The target is a 4'-phosphopantetheinyl transferase domain-containing protein from the fungus Umbelopsis, and the site lies mostly on its helices, with a few loop residues.

Target sequence: MLLGIGVDIVHLPRIAKILTRRQNNCHLLCRRILSSKEQADFQARFPNAVKSNHTEADPNVVRFLATCWSIKEAMYKAMYPERKLTWKEVTVDRIAGGKPRAILAGQDKSIHTHISVSHDGDYAVAYAVIEKL

Starting nanobody (VHH): QVQLQESGGGLVQAGGSLRLSCAASGSISDGSIMGWYRQAPGKLRELVAAIVEEDFPLYADSVKGRFTISRDNAKNTVYLQMNSLKAEDTAVYYCNAYQLELGGLGDYWGQGTQVTVSS

The two are predicted to dock like this:
Amino acid sequence: MLLGIGVDIVHLPRIAKILTRRQNNCHLLCRRILSSKEQADFQARFPNAVKSNHTEADPNVVRFLATCWSIKEAMYKAMYPERKLTWKEVTVDRIAGGKPRAILAGQDKSIHTHISVSHDGDYAVAYAVIEKL
Amino acid sequence: QVQLQESGGGLVQAGGSLRLSCAASGSISDGSIMGWYRQAPGKLRELVAAIVEEDFPLYADSVKGRFTISRDNAKNTVYLQMNSLKAEDTAVYYCNAYQLELGGLGDYWGQGTQVTVSS
């Protein structure tokens, strides 16, 4: 049974602006919007990202966070209003071959999520389809 | 709706101290990023300090070691202790709450409180 579908578009400069709006804001943002597993993955991939000496946001960090952001927003829209997801209930991961997947916190194994992400220029778009088998 | 109310501003001599308070009303989450910004006449608003949760502060370089931000989530209040004040600290100080929730962002500002440091 289809539970919902959601789509979200993120303008990468908006994420870059959030990262640079407050000095060292990358760490604050990551702590707020990423699950524990995603924070570990972020730190492993970008070990120096939490320190920025008045430089512009790293484009790779912006892309990583924009991708996570858009997936989680798409998931939220797919479940709203029956379930109001939080940032940490969703973990974005990649399977072999680099395909993104979203893991929803909980033990209901009948819930299946399907994610697709695309990038073009300064935009990322994420689609989420959520079904219950 | 979130409303922010600053208090504690005023006139103080250089080298003196002030403590600003900002009380939040409405449904503001403990996970929001709260902070203080300041704006002097003819200048852009700049970050002074921000805090997420009760123990993860961040400071502008110009105030490190002199200012301390703290937060009491039970009272929905953020504080700015300002020590060793200088004339350059004269500005209107604004409280900010930045809620990052799925499905929406909230960016809330207080009306500001004047801090004037006389030499």
């Amino acid at each position: 049974m289809l539970l919902g579908i959601g789509v979200d578009i993120v303008h990468l400069p908006r994420i870059a602006k959030i990262l640079t709006r407050r000095q060292n804001n990358c760490h604050l943002l990551c702590r707020r919007i990423l699950s524990s597993k995603e924070q570990a993955d972020f730190q492993a991939r970008f070990p120096n990202a939490v320190k920025s000496n008045h430089t512009e946001a790293d484009p790779n960090v912006v892309r990583f966070l924009a991708t996570c952001w858009s997936i989680k927003e798409a998931m939220y829209k797919a479940m709203y209003p029956e379930r109001k997801l939080t940032w940490k209930e969703v973990t974005v991961d990649r399977i072999a071959g680099g395909k993104p997947r979203a893991i929803l916190a909980g033990q209901d194994k009948s819930i299946h999520t399907h994610i697709s992400v695309s990038h073009d220029g300064d935009y990322a778009v994420a689609y989420a389809v959520i079904e219950k088998l | 709706q979130v409303q922010l109310q600053e208090s504690g501003g005023g006139l103080v001599q250089a080298g003196g101290s002030l403590r600003l308070s900002c009380a939040a009303s409405g449904s503001i989450s403990d996970g929001s990023i709260m902070g203080w910004y300041r704006q002097a006449p003819g200048k852009l608003r700049e970050l002074v300090a921000a805090i997420v949760e009760e123990d993860f502060p961040l400071y502008a370089d110009s105030v490190k070691g002199r200012f301390t931000i703290s937060r009491d989530n039970a009272k929905n209040t953020v504080y700015l202790q300002m020590n060793s004040l200088k004339a350059e600290d004269t500005a209107v100080y604004y409280c900010n709450a930045y809620q990052l929730e799925l499905g929406g962002l909230g960016d809330y500002w207080g009306q500001g409180t004047q801090v004037t440091v006389s030499s």

Numbering runs sequentially along each chain, not by an antibody scheme. Every structure and binding verdict here comes from prediction rather than measurement.

Is binding lost with F56→D and P57→A in the binder's CDR2? The starting design has no reliable placement on the target, so neither original residue has contacts to assign. No, predicted binding stays about the same. The variant cannot be placed either, and the start remains the working design.

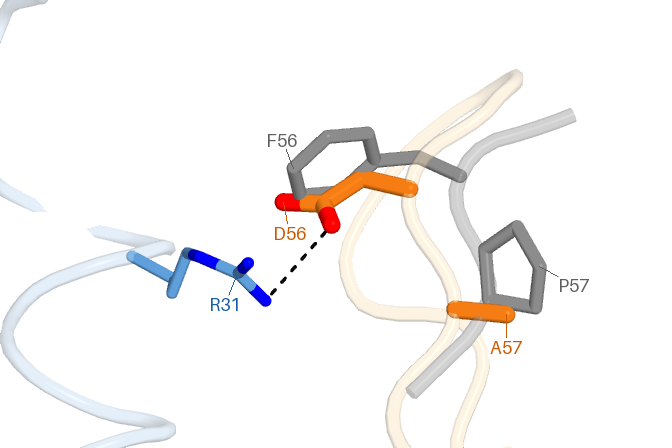
Binder F56→D and P57→A near target R31, with old side chains gray, new ones orange and target residues blue. In every panel, a dashed line is a polar contact in that particular model; a bond that most other predictions lack is treated as absent in the text.

What do G31→P in CDR1 and E101→Q in CDR3 do to the interaction? They loosen it, by prediction. Proline stiffens a backbone and glutamine removes a charge, but there is no dependable pose to show which matters.

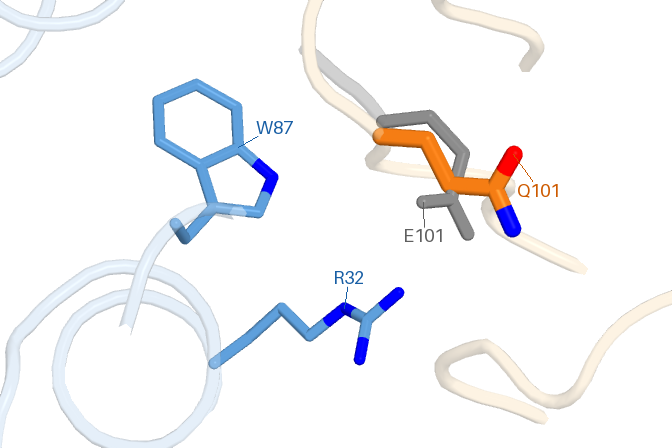
Binder E101→Q with target R32 and W87.

Do G31→M and L102→I, which add a side chain to CDR1 and reshape one in CDR3, leave binding better or worse? Worse, as modelled. The binder's position is still uncertain, so contacts offer no explanation.

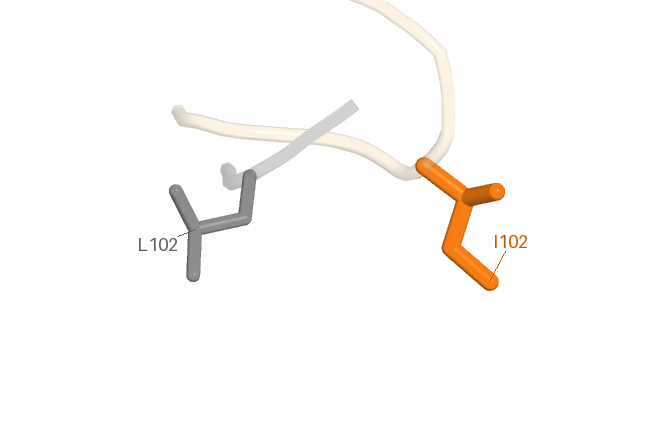
Binder L102→I, with no target residue close enough to draw.

Would you say that L102→I, G103→R and L105→N, all in CDR3, weaken or strengthen the grip? They weaken the predicted grip. The loop becomes more polar, and the binder still finds no settled position.

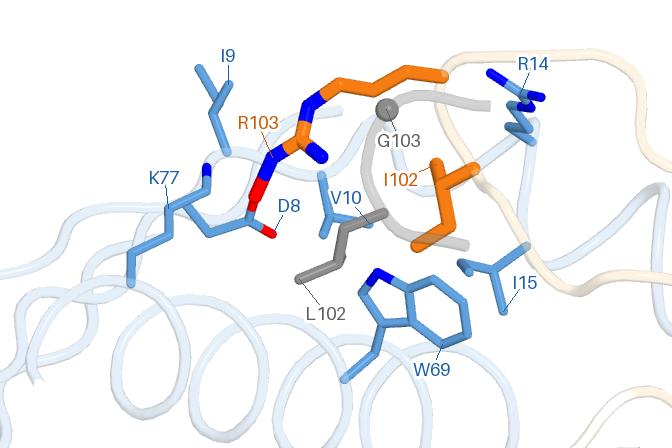
Binder L102→I and G103→R with target residues including R14, W69 and K77.

Is binding lost with L58→V in CDR2 plus Y98→L, Q99→E and L105→M in CDR3? No, predicted binding is gained, and this becomes the working design. A credible pose emerges, with V58 resting against target N24 and L28. Binder L98 grazes target R21 and R22, M105 brushes target R14, and E99 has no lasting partner. Smaller side chains at 58 and 98 may let the surfaces meet, although no single mutation can be credited.

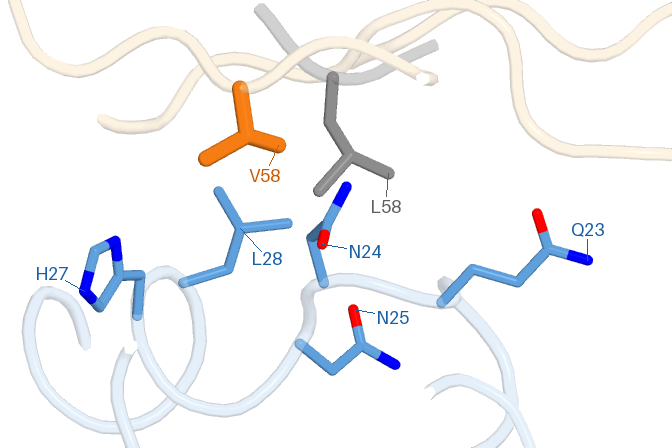
Binder L58→V with target Q23, N24, N25, H27 and L28.

What do Y59→D, L102→R, G103→N and D107→N do to the interaction? Binder L102 nestles among target K72, E73, Y76, L85, T86 and W87. The backbones of Y59 and G103 hydrogen-bond to target N24 and E73 respectively, and D107 forms a salt bridge with target R21. The modelled interaction loosens greatly, and the pose becomes unreliable. Arginine probably fits poorly in the leucine's pocket, while asparagine at 107 has no charge for a salt bridge.

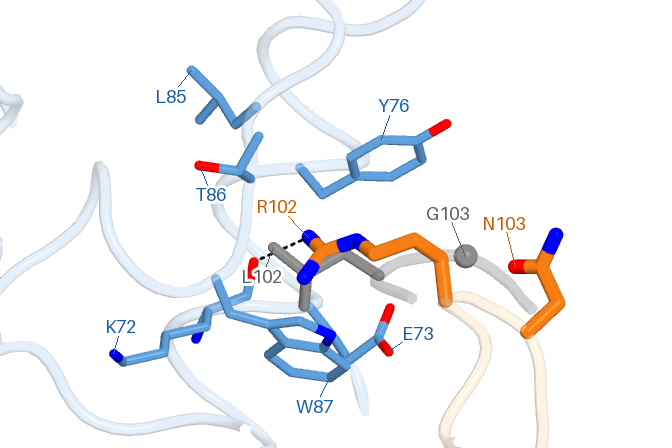
Binder L102→R and G103→N with target K72, E73, Y76, L85, T86 and W87.

Is binding better or worse after I33→V, L100→G and D107→Y? Binder I33 touches target L28, and D107 pairs with target R21. Binder L100 leans on target R32 and makes backbone hydrogen bonds to it and to target W87. Predicted binding is far worse, with no clear placement left. Lost hydrophobic bulk, a floppier CDR3 and the missing charge could all contribute.

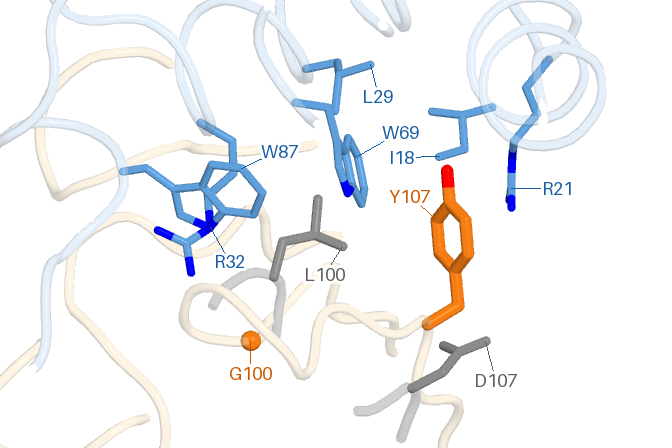
Binder L100→G and D107→Y with target residues including R21, R32, W69 and W87.

Do F56→L, L98→I and E101→K weaken or strengthen the grip? Binder F56 lies against target H27 and R31, while L98 only skims target R21 and R22, and E101 skims target R32 and W87. They sharply weaken the computed grip, leaving the pose unresolved. One plausible cause is a new lysine facing the positive charge of target R32.

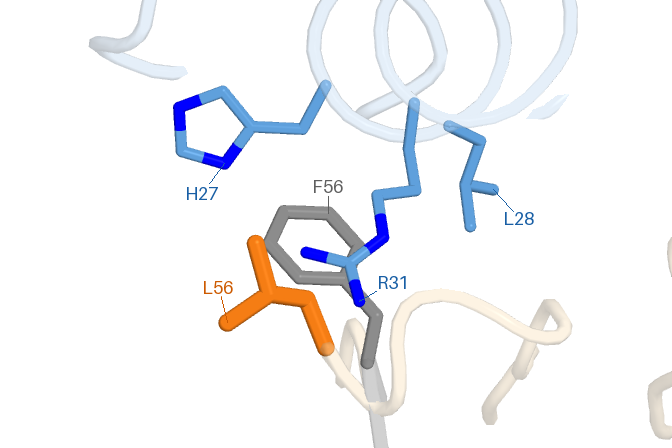
Binder F56→L with target H27, L28 and R31.

Is binding lost with S29→P, E53→R, D55→I and L102→V? Binder S29 lightly touches target R32, E53 and D55 both form salt bridges with target R31, and L102 occupies the pocket beside target Y76. Yes, predicted binding declines steeply, and no convincing pose survives. Two acidic partners for target R31 are gone, and valine may be too short for the pocket.

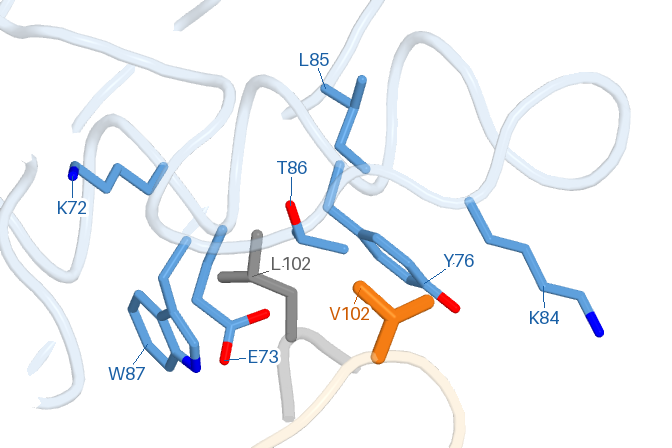
Binder L102→V with target residues including K72, Y76, L85 and W87.

What happens to the interaction with S29→Y, D55→N, Y59→L and L102→V? Binder S29 borders target R32, D55 pairs with target R31, the Y59 backbone bonds to target N24, and L102 sits in its pocket. The interaction is predicted to loosen greatly, and the binder cannot be placed. Like the previous design, this one shortens L102 and removes the charge at 55, making both suspects without isolating either.

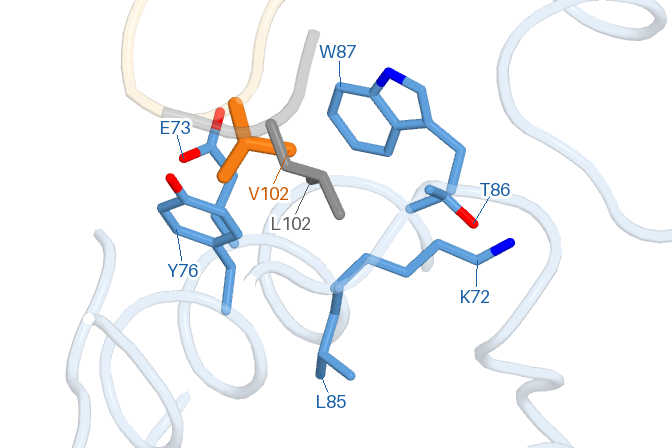
Binder L102→V with target K72, E73, Y76, L85, T86 and W87.

Do S29→E and L100→E leave binding better or worse? Binder S29 just reaches target R32, whereas L100 presses against it and bonds through its backbone to target R32 and W87. Far worse, in the prediction, and the pose is no longer trustworthy. Acids might seem suited to a nearby arginine, but position 100 also neighbours target tryptophans and probably needs a hydrophobic side chain.

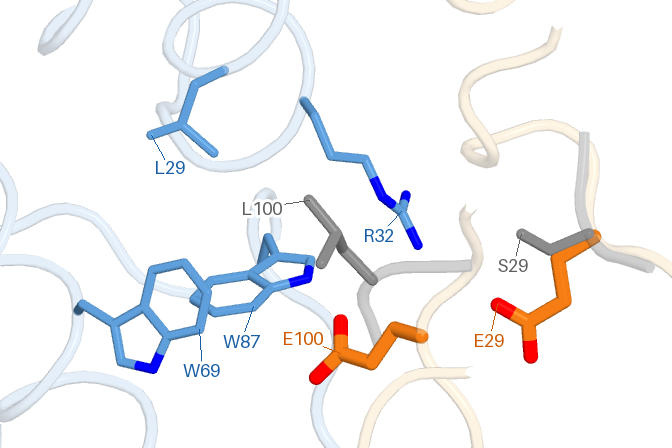
Binder L100→E and S29→E with target L29, R32, W69 and W87.

Would S32→N, F56→T, L98→I and D107→P weaken or strengthen the grip? Binder S32 and L98 make glancing contact with target arginines, F56 rests on target H27 and R31, and D107 pairs with target R21. They weaken the modelled grip severely, and no firm placement remains. Proline at 107 removes a salt bridge and may distort CDR3, though the other mutations could share the blame.

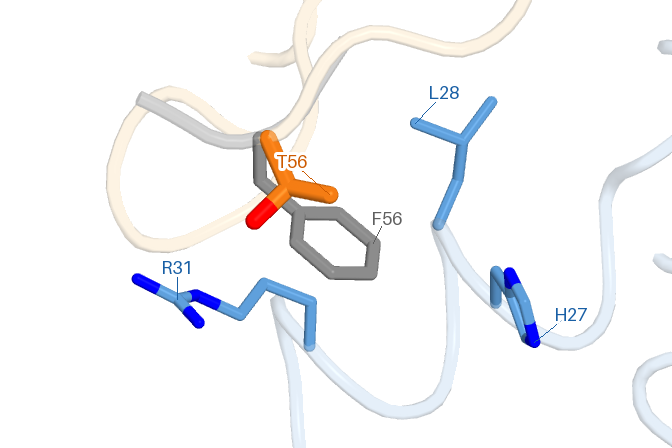
Binder F56→T with target H27, L28 and R31.

Is binding lost with F56→D and G104→S? The ring of F56 contacts target H27 and R31, while G104 in CDR3 has no consistent partner. No, there is a large predicted gain, and this becomes the working design.

Neither new residue holds a steady contact, but the binder shifts. Its E54 and D55 gain salt bridges to target R32 and R22 respectively, framework Y37 moves from target R22 to R21, and V52 and E53 let go of target R31. A more negative CDR2 may suit this arginine-rich surface, although direct contacts do not explain the gain. F56→D brought no improvement alongside P57→A in the starting design, so context or G104→S may matter.

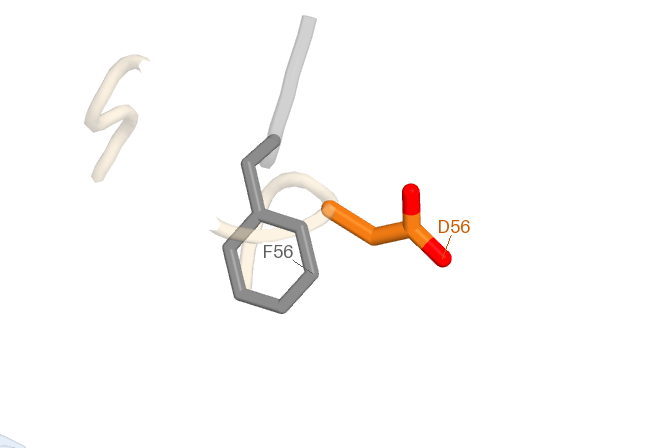
Binder F56→D, with no target residue near enough to show.

What do G31→F, I33→H and L102→R do to the interaction? The binder's G31 backbone bonds to target R32, its I33 meets target L28, and L102 still fills the pocket. They loosen the computed interaction drastically, leaving no dependable pose. Arginine at 102 again accompanies a collapse, though bulkier CDR1 residues might also crowd the interface.

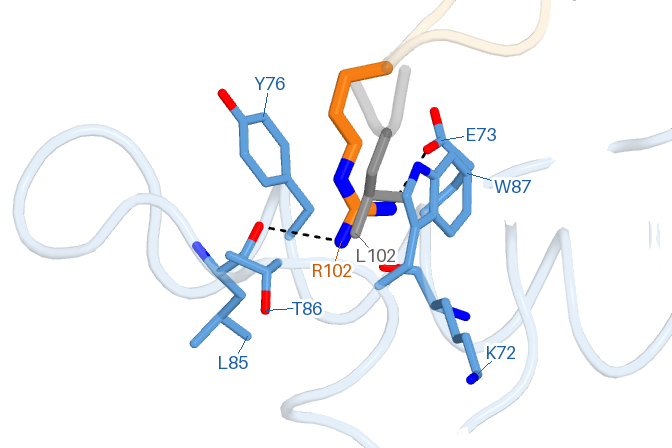
Binder L102→R with target K72, E73, Y76, L85, T86 and W87.

Is binding better or worse with G31→E, V52→L and G106→K? Binder G31 offers target R32 a backbone hydrogen bond, V52 grazes target R22, L28 and R32, and G106 has no regular contact. Better, by prediction, and all three mutations enter the working design.

E31 keeps the backbone bond and adds packing and a salt bridge with target R32. The longer L52 reaches target R31, while K106 stays unengaged. As the pose shifts, binder E53 regains target R31 and D56 hydrogen-bonds to target H27, but the recently gained bridges from E54 and D55 disappear. Charge pairing at 31 and fuller packing at 52 are both plausible contributors.

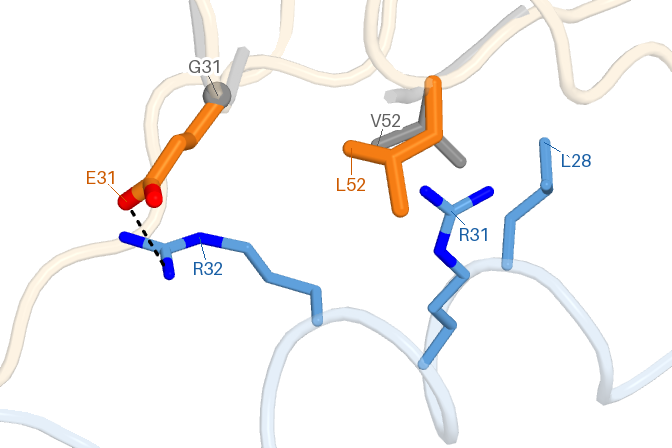
Binder V52→L and G31→E with target L28, R31 and R32.

Do E31→R and Y59→F weaken or strengthen the grip? Binder E31 pairs with target R32, and the Y59 backbone now bonds to target N53. They weaken the predicted grip greatly. The new arginine keeps the backbone bond but puts positive charge beside target R32, F59 has no stable contact, and binder E53 loses its salt bridge. Repulsion is a likely cause, though the change at 59 cannot be excluded.

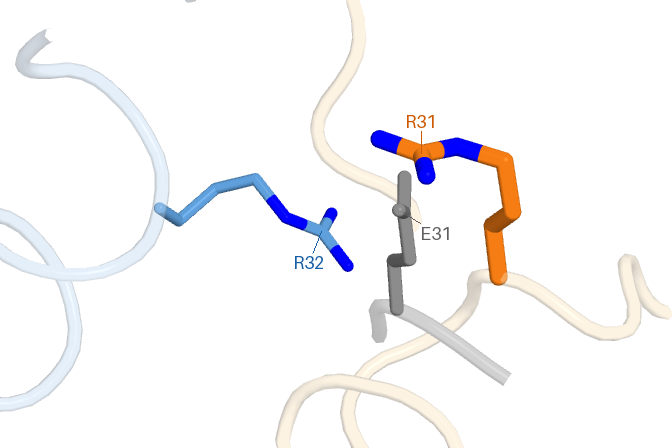
Binder E31→R with target R32.

Is binding lost with E31→R, E53→R, D55→E and L100→I? Binder E31 bridges to target R32, E53 and D55 bridge to target R31, and L100 lies among target R32, I33, W69 and W87. Yes, modelled binding declines sharply. All those salt bridges vanish, even at 55, where the charge is retained. I100 keeps its backbone bonds and tryptophan contacts but stops packing against target R32 and I33. Both charge and shape probably matter.

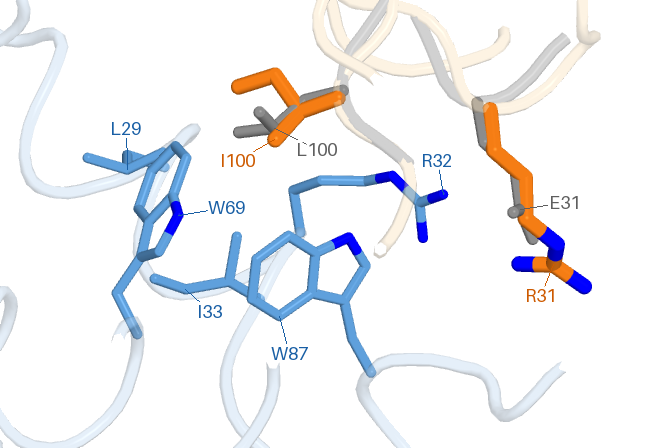
Binder L100→I and E31→R with target L29, R32, I33, W69 and W87.

What do S32→A, E53→G and E54→T do to the interaction? Of these binder residues, only E53 has a steady partner, target R31. Nothing notable: the predicted interaction holds, and the working design stays as it was. None of the new residues engages the target. The E53 bridge appears dispensable, perhaps because binder D55 and D56 can pair with the same arginine.

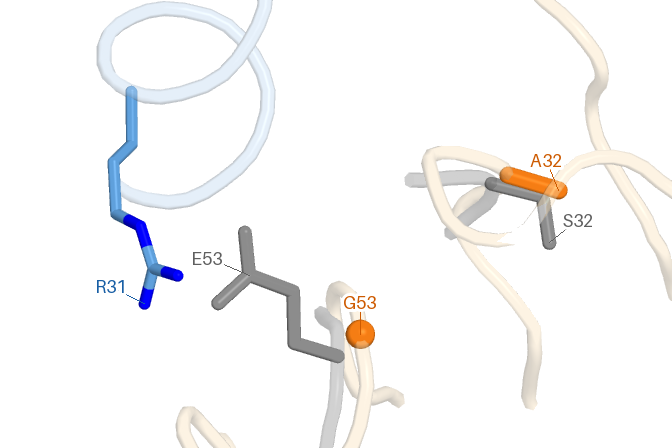
Binder E53→G and S32→A with target R31.

The best design carries G31→E, V52→L, F56→D, L58→V, Y98→L, Q99→E, G104→S, L105→M and G106→K. Its interface is confidently modelled, and it is predicted to bind far better than the start.

Final sequence: QVQLQESGGGLVQAGGSLRLSCAASGSISDESIMGWYRQAPGKLRELVAAILEEDDPVYADSVKGRFTISRDNAKNTVYLQMNSLKAEDTAVYYCNALELELGSMKDYWGQGTQVTVSS

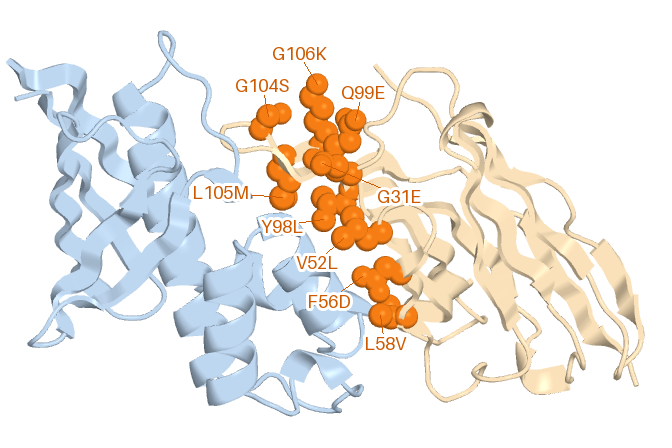
The whole final complex, with the target pale blue, the binder pale orange and side chains that differ from the start as orange spheres.

The predictions favor a binder that meets the target's arginines with acids: E31 and E101 for target R32, D55 and D56 for target R31, and D107 for target R21. They also favor hydrophobic anchors in CDR3, with leucine at 100 against target W69 and W87, leucine at 102 in the pocket beside target Y76, and methionine at 105 against target I18 and W69. Backbone hydrogen bonds from binder positions 31, 59, 100 and 103 support the fit, while binder I33, L52 and V58 and framework Y37 and L47 add packing.

Because mutations always came in groups, lessons about single positions remain inferences. With that caution, the predictions argue against positive charge at binder positions 31 and 101, against shortening, reshaping or charging the leucines at 100 and 102, and against giving up the aspartates at 55 and 107.